The target was 3-isopropylmalate dehydratase from Verrucomicrobiota, an enzyme of leucine biosynthesis, and the sequence used may be only one domain of it. The site lay across several helices and their adjoining loops, including the target's C-terminal stretch.

Target sequence: MTKSVFTGPVYVVRDNIDTDQIISAQYLNLVPTIAEEYEKLGSYALDGLPKSLYATRYIKDGQLDSEYPIVVAGKNFGCGSSREHAPIAMGSANCEIVLAESFARIFFRNCVATGELYPCECADRLCDILKTGDVVTVDLDKASVTVPATGKVYQFKPLGDVRPVVDAGGLFNFARNSGMIAAQK

Starting binder, a three-helix minibinder of 69 residues: ESEEEIEERFRSDFRRLLDRLEEGLTSEEAKEDIKNLLDKFKPYVKSEENLKTLQELIEKLVDVFLESN

In silico complex, binder last:
């Protein structure tokens, strides 16, 4: 059964986080279907964020992944060049959900295509409300974010028709897991 | 051809479809691209019923993406 409820600390970023900040172009030669290269991509997720604005890093020095399964962002998350490596790097770093005020179109599409994380659009500006380290519970079926410390609940746009593809880990995985493709590992 | 090689070709072809959607494909152009994609992967699909299901899923995803343009 695919997980629909996620609880954990958030990592909060602001507006216009571009694909270079998410994953530097120098790592685009890594092949995500190779396990060691996938892990390496994850170790660089959000490494391009300016340290003057983000003193708390998404990934601690010496670690390969993040303690933050949920990223909270402002407007236009994932802007810039089309990079499927961006959601892949975040997914490899243990990101399960991005809650953003809005997504760049191509980042949203790449999230669905790769199935690495759930791109959840929330009209409330959560990046002004939450701080890095705050614990929230995200319920994909109810399309809600609950802040247990305050009891407040926020609604996000349900994923609708893209949900099954992300649940499966992307379109190819959906076809394989459903038994549609003959080859199996 | 390994499963990894099949997956990489599928990802590459689907990424090309996404790039063309960003460039402004019409609904009719997108349907032709989906047909071409499915024709290439037909040999790996176990049955005609599964092929139809996969086609319907891809068409639904493309419709969602076109509405976001």
């Amino acid at each position: 059964m695919t997980k629909s409820v996620f609880t954990g600390p958030v990592y909060v970023v602001r507006d216009n986080i571009d694909t270079d900040q998410i994953i530097s172009a120098q790592y685009l030669n890594l092949v995500p279907t190779i396990a060691e290269e996938y892990e390496k991509l994850g170790s660089y997720a959000l490494d391009g964020l300016p340290k003057s604005l983000y003193a708390t890093r998404y990934i601690k020095d010496g670690q390969l992944d993040s303690e933050y399964p949920i990223v909270v962002a402002g407007k236009n998350f994932g802007c810039g060049s089309s990079r499927e490596h961006a959601p892949i790097a975040m997914g490899s770093a243990n990101c399960e959900i991005v809650l953003a005020e809005s997504f760049a179109r191509i980042f949203f599409r790449n999230c669905v295509a790769t199935g690495e994380l759930y791109p959840c659009e929330c009209a409330d500006r959560l990046c002004d409300i939450l701080k890095t380290g705050d614990v929230v519970t995200v319920d994909l079926d109810k399309a809600s974010v609950t802040v247990p410390a305050t009891g407040k609940v926020y609604q996000f746009k349900p994923l609708g028709d893209v949900r099954p593809v992300v649940d499966a880990g992307g379109l190819f995985n959906f076809a394989r897991n459903s038994g549609m493709i003959a080859a199996q590992k | 051809e390994s499963e990894e090689e099949i997956e990489e070709r599928f990802r590459s072809d689907f990424r090309r479809l996404l790039d063309r959607l960003e460039e402004g494909l019409t609904s009719e152009e997108a349907k032709e691209d989906i047909k071409n994609l499915l024709d290439k992967f037909k040999p790996y699909v176990k049955s005609e019923e599964n092929l139809k299901t996969l086609q319907e899923l891809i068409e639904k995803l493309v419709d969602v993406f076109l509405e976001s343009n």

All structures and changes in binding described here were computed, not measured. Each variant was made from, and compared with, the best binder up to that point, called the working design.

## Variant 1: position 7

With glutamate 7 changed to proline, the predicted grip on the target loosened. Glu7, in the binder's first helix, had rested on the target's Phe172 and formed a salt bridge with Arg176. The variant could not be placed reliably. Proline has no charge and disrupts helical hydrogen bonding, either of which could have mattered.

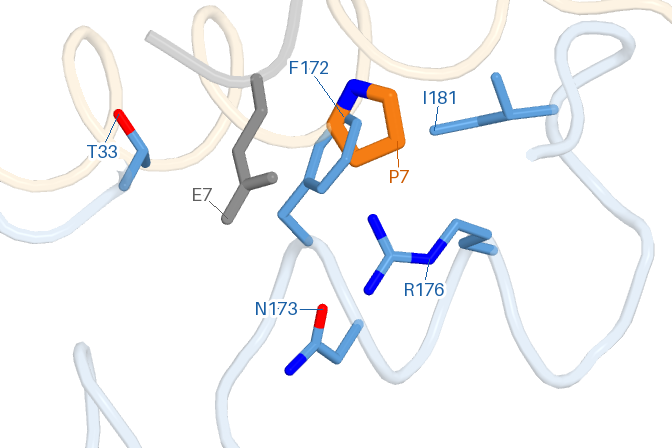
Glutamate 7 to proline, laid onto the earlier pose near the target's Phe172 and Arg176, with the old side chain gray, the new one orange and target residues blue. Each close-up shows one of several predicted models, with close polar atoms joined by dashes; the discussion ignores those that don't recur across predictions.

## Variant 2: positions 3, 7 and 58

Glutamate 3 to lysine, glutamate 7 to leucine and isoleucine 58 to valine together gave poorer predicted binding. Both glutamates had paired with the target's Arg176, while the binder's Ile58 touched Leu171 on the target. The new binding geometry was uncertain. Replacing the acids with a positive charge and a hydrocarbon plausibly suited the arginine badly, though the smaller valine may also have contributed.

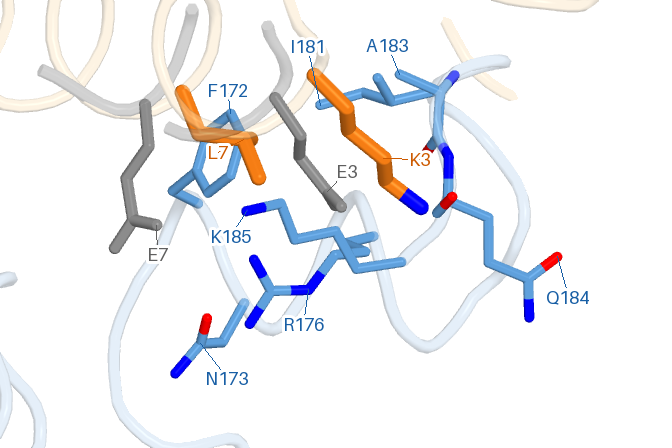
Glutamate 3 to lysine and glutamate 7 to leucine, laid onto the earlier pose near the target's Phe172 and Arg176.

## Variant 3: positions 12, 30 and 64

The variant with serine 12 to glycine, alanine 30 to phenylalanine and valine 64 to glutamate was predicted to bind more weakly than the working design. Of these binder residues, only Val64 had made steady contact, with the target's Val162. No dependable pose emerged. An acid would fit that nonpolar spot poorly, but the other substitutions could have disturbed the binder's fold.

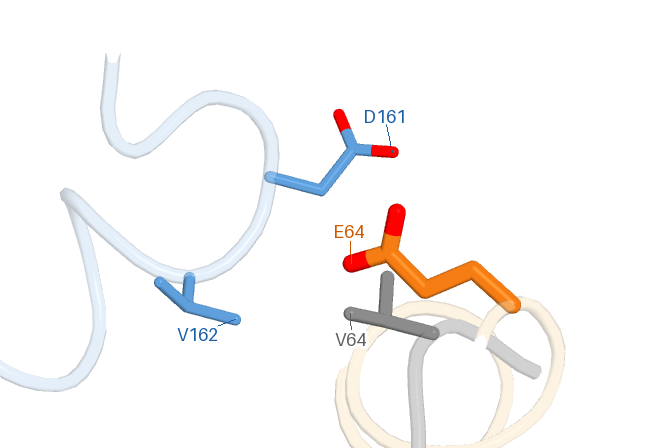
Valine 64 to glutamate, laid onto the earlier pose near the target's Asp161 and Val162.

## Variant 4: positions 7, 54 and 65

The modelled grip slackened with glutamate 7 to aspartate, leucine 54 to arginine and phenylalanine 65 to leucine. The binder's Leu54 had lain against the target's Met180, and its Phe65 against Arg109 and Val112. The variant's placement was unreliable, so a shorter acid, a charge at a nonpolar contact and a lost ring all remained possible causes.

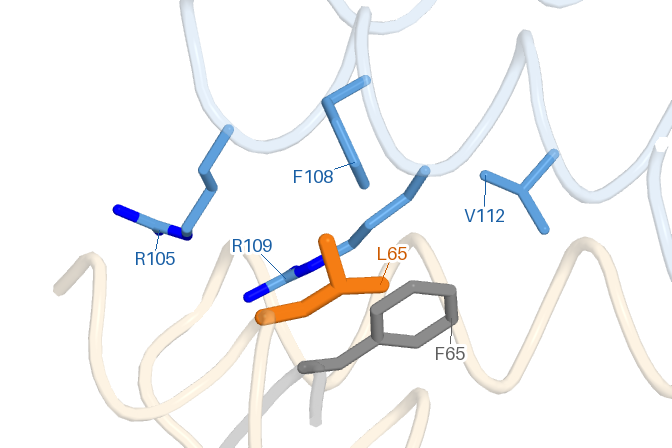
Phenylalanine 65 to leucine, with the target's Phe108, Arg109 and Val112.

## Variant 5: positions 18, 46 and 54

For leucine 18 to tyrosine, lysine 46 to tyrosine and leucine 54 to phenylalanine, the prediction was poorer binding. The binder's Leu18 had touched the target's Arg109, and Lys46, in a binder loop, had hydrogen-bonded to the target backbone at Gly179 and Met180. The added rings may have crowded the interface, but the pose was too uncertain to tell.

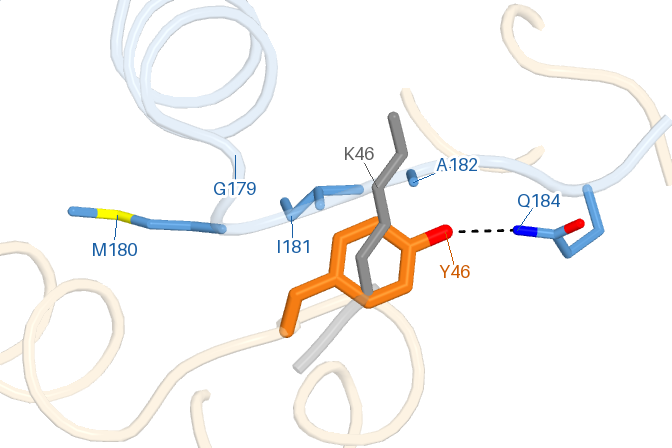
Lysine 46 to tyrosine, beside the target's Gly179, Met180 and Ile181.

## Variant 6: positions 10, 22 and 54

Phenylalanine 10 to leucine, glutamate 22 to glutamine and leucine 54 to glycine left computed binding weaker than the working design's. The binder's Phe10 had covered the target's Leu171 and Phe172, and its Glu22 had formed salt bridges with Arg105 and Arg109. No trustworthy pose resulted. Nonpolar surface and charge were removed together, so their effects could not be separated.

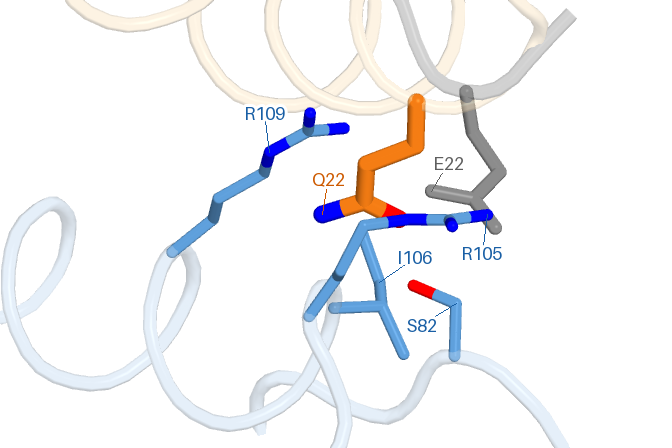
Glutamate 22 to glutamine, laid onto the earlier pose near the target's Arg105 and Arg109.

## Variant 7: position 57

Leucine 57 to tyrosine tightened the predicted grip greatly. Leu57, in the binder's third helix, had touched the target's Val165, Leu171 and Phe174. Tyrosine gave up Leu171, kept the others and added a hydrogen bond to the backbone of the target's Asp161. A ring with a polar tip appeared to suit this hydrophobic patch bordered by exposed backbone. Elsewhere, the binder's Glu7 lost its salt bridge. This variant became the working design.

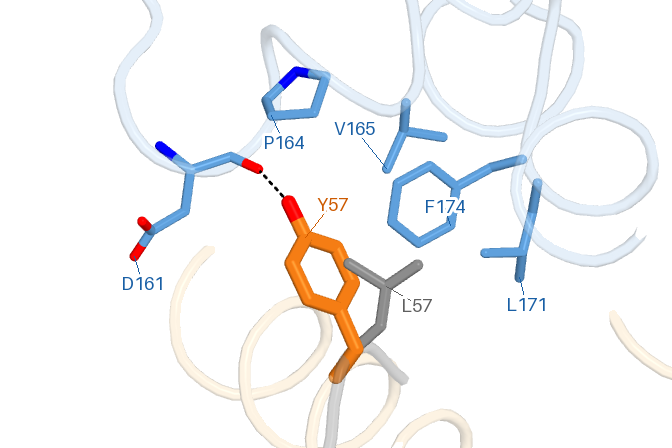
Leucine 57 to tyrosine, with the target's Asp161, Val165 and Phe174.

## Variant 8: positions 3, 50 and 66

Glutamate 3 to tyrosine, asparagine 50 to valine and leucine 66 to glutamine brought much poorer predicted binding. The binder's Tyr3 still touched the target's Phe172 and Arg176 but could form no salt bridge. Its Val50 stayed against the target's Met180 and lost asparagine's hydrogen bond to the Gly179 backbone. Binder position 66 only grazed the target either way. The lost polar interactions were the likeliest cause.

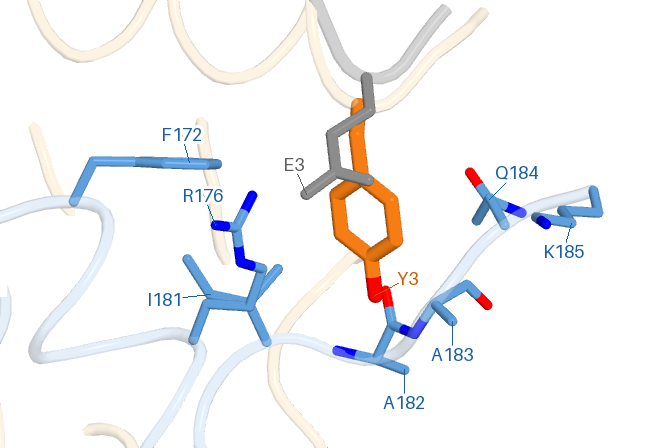
Glutamate 3 to tyrosine, with the target's Phe172, Arg176 and Ala183.

## Variant 9: position 15

The arginine 15 to phenylalanine variant was expected to bind more weakly than the working design. In the binder's first helix, a salt bridge to the target's Glu84 gave way to ring contacts with Glu84, Asn110, Ala113 and Thr114. Contact broadened, but this largely polar patch probably offered little reward for covering it with a hydrophobic ring.

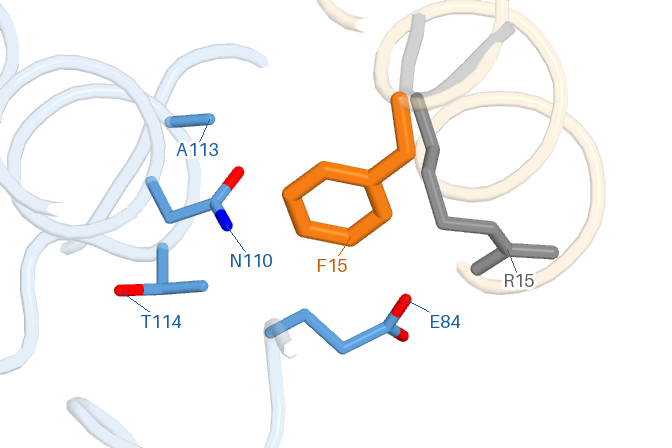
Arginine 15 to phenylalanine, with the target's Glu84, Asn110, Ala113 and Thr114.

## Variant 10: position 14

Phenylalanine 14 to tyrosine loosened the modelled grip sharply. The binder's Phe14 had sat against the target's Ala113 and Leu171, and the variant could not be positioned with confidence. The added hydroxyl may have lacked a partner on that nonpolar surface.

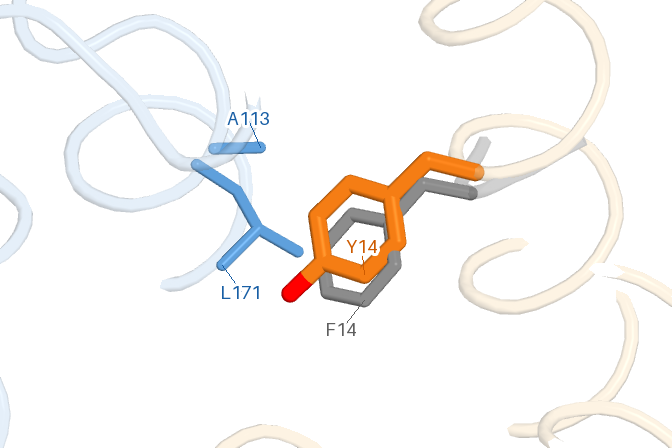
Phenylalanine 14 to tyrosine, with the target's Ala113 and Leu171.

## Variant 11: positions 4, 15 and 45

Glutamate 4 to lysine, arginine 15 to phenylalanine and valine 45 to phenylalanine together improved predicted binding. The binder's Lys4 only brushed the target's Thr33, and its Phe15 made the same contacts as in variant 9. Its Phe45 extended valine's contact with the target's Met180 to Ile181. Since Phe15 alone had been unfavorable, the gain probably came from the other substitutions, perhaps the wider hydrophobic contact in the loop. All three were carried forward.

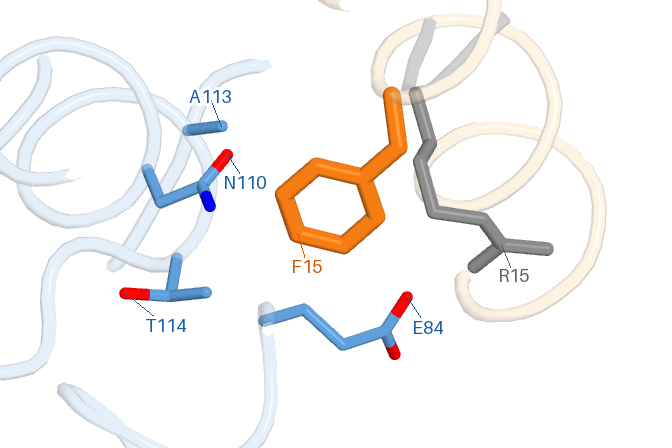
Arginine 15 to phenylalanine in this variant, with the target's Glu84, Asn110, Ala113 and Thr114.

## Variant 12: position 68

With serine 68 changed to methionine, predicted binding was on par with that of the working design. Serine, near the binder's C-terminus, had made no steady contact, whereas methionine reached the target's Phe108. This peripheral contact apparently added little, and the substitution was not adopted.

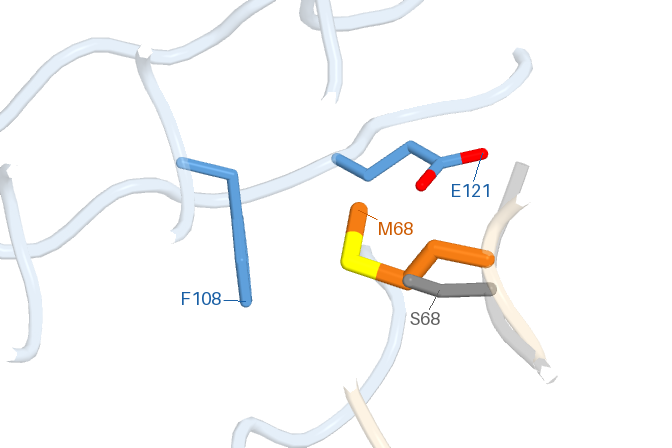
Serine 68 to methionine, with the target's Phe108 and Glu121.

## Variant 13: position 50

The computed grip weakened with asparagine 50 to arginine. Both side chains lay against the target's Met180, so the contacts did not explain the loss.

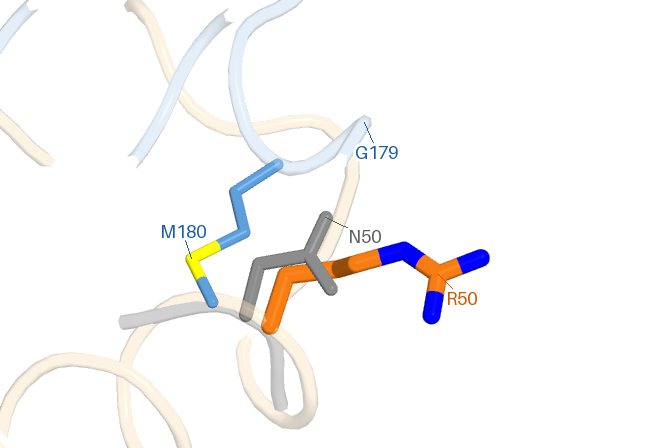
Asparagine 50 to arginine, with the target's Gly179 and Met180.

## Variant 14: positions 15, 44 and 68

For phenylalanine 15 to serine, tyrosine 44 to leucine and serine 68 to methionine, the prediction was improved binding. The binder's Ser15 made no steady contact, vacating the polar patch. The backbone hydrogen bond from binder position 44 moved from the target's Ala182 to Ile181, and the binder's Met68 touched the target's Arg105 and Phe108. The binder's Phe10 also gained contact with the target's Ala175 and Met180, although its Phe45 lost Ile181. Met68 alone had been neutral, which pointed to removal of the ring at 15, the shifted backbone pairing, or both. This became the working design.

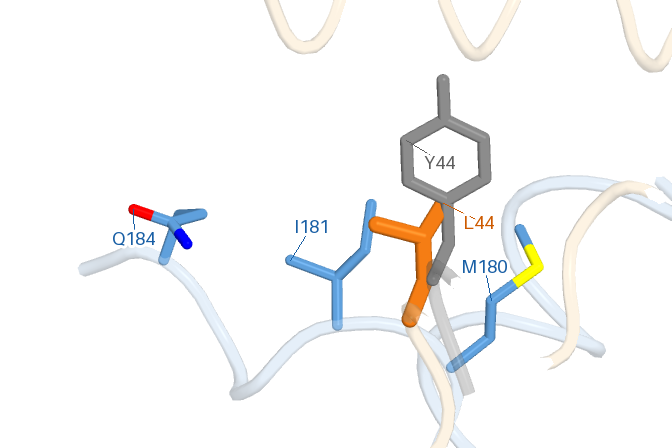
Tyrosine 44 to leucine, with the target's Met180, Ile181 and Gln184.

## Variant 15: positions 15, 44 and 53

The variant with serine 15 to phenylalanine, leucine 44 to tyrosine and threonine 53 to alanine was predicted to bind far more weakly than the working design. The ring returned to the polar patch, and the binder's Tyr44 again paired with the backbone of the target's Ala182. Its Ala53 made only glancing contact with the target's Met180, from which the binder's Phe10 and Phe41 withdrew. The result supported the preceding changes at 15 and 44, without separating them or excluding a cost from alanine.

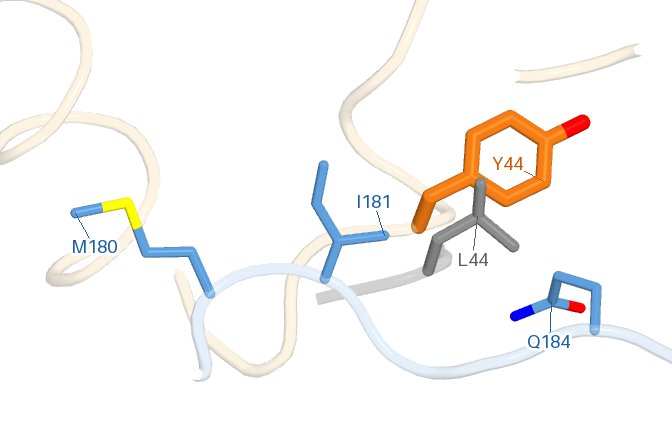
Leucine 44 to tyrosine, with the target's Met180, Ile181 and Gln184.

## Variant 16: positions 14, 15 and 22

Phenylalanine 14 to tyrosine, serine 15 to phenylalanine and glutamate 22 to aspartate loosened the predicted grip considerably. This time the binder's Tyr14 kept the contacts with the target's Ala113 and Leu171, so the ring could be accommodated, though perhaps with its hydroxyl unsatisfied. The binder's Phe15 again covered the polar patch. Its shorter Asp22 touched the target's Ile106 and kept the salt bridge to Arg109, but lost the one to Arg105. Any of the three could have contributed.

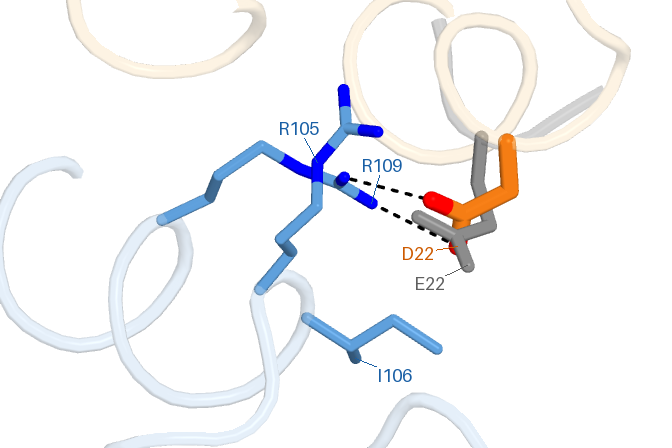
Glutamate 22 to aspartate, with the target's Arg105, Ile106 and Arg109.

## Variant 17: position 50

Asparagine 50 to alanine gave poorer predicted binding. In this working design, the binder's Asn50 had hydrogen-bonded to the backbone of the target's Ser178 and touched Gly179. Alanine touched only Met180, while the binder's Phe10 lost contact with the target's Ala175 and Met180. Given that arginine had also fared worse, a compact polar side chain may have helped seat this target loop, even though its hydrogen bond was not present in every model.

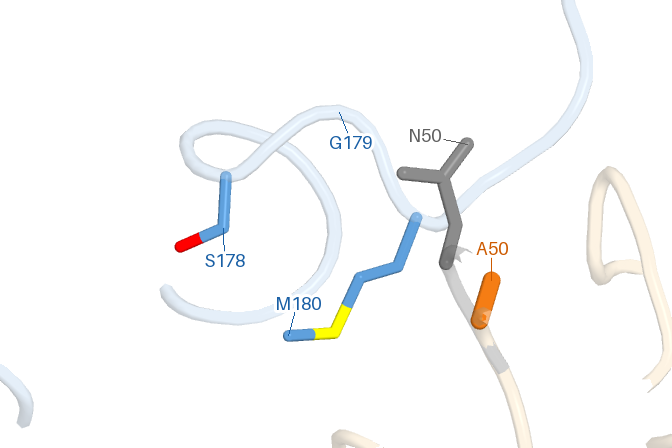
Asparagine 50 to alanine, with the target's Ser178, Gly179 and Met180.

## What the predictions favored

Variant 14 was the best design overall, with a confidently modelled interface and far better predicted binding than the start. It carried glutamate 4 to lysine, arginine 15 to serine, tyrosine 44 to leucine, valine 45 to phenylalanine, leucine 57 to tyrosine and serine 68 to methionine.

Final sequence: ESEKEIEERFRSDFSRLLDRLEEGLTSEEAKEDIKNLLDKFKPLFKSEENLKTLQEYIEKLVDVFLEMN

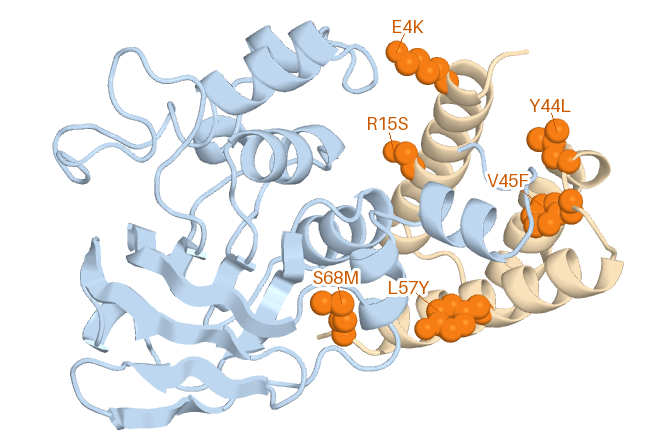
The final complex, with the target pale blue, the binder pale orange and side chains that differ from the start as orange spheres.

The predictions favored a hydrophobic center, with the binder's Phe10, Phe14, Leu54, Ile58 and Leu61 covering the target surface from Ala113 and Val162 to Leu171, Phe172 and Phe174. The clearest single gain was tyrosine at binder position 57, combining nonpolar contact with a hydrogen bond to the target's Asp161 backbone. The binder's Phe65 extended the covered surface to the target's Phe108 and Val112.

At the edges, the favored designs kept glutamate at binder position 3 for the target's Arg176, and at 22 for its Arg105 and Arg109. Along the target's Ser178 to Ile181, they used the binder's Leu44, Phe45, Lys46 and Asn50 to mix backbone hydrogen bonds with hydrophobic contact. Of these edge residues, only Asn50 was tested alone.

Single substitutions argued against proline at binder position 7, tyrosine at 14, phenylalanine at 15 facing the target's Glu84, and arginine or alanine at 50. Extra contact was not enough in itself: the predictions favored side chains that matched the polarity of the surface they covered.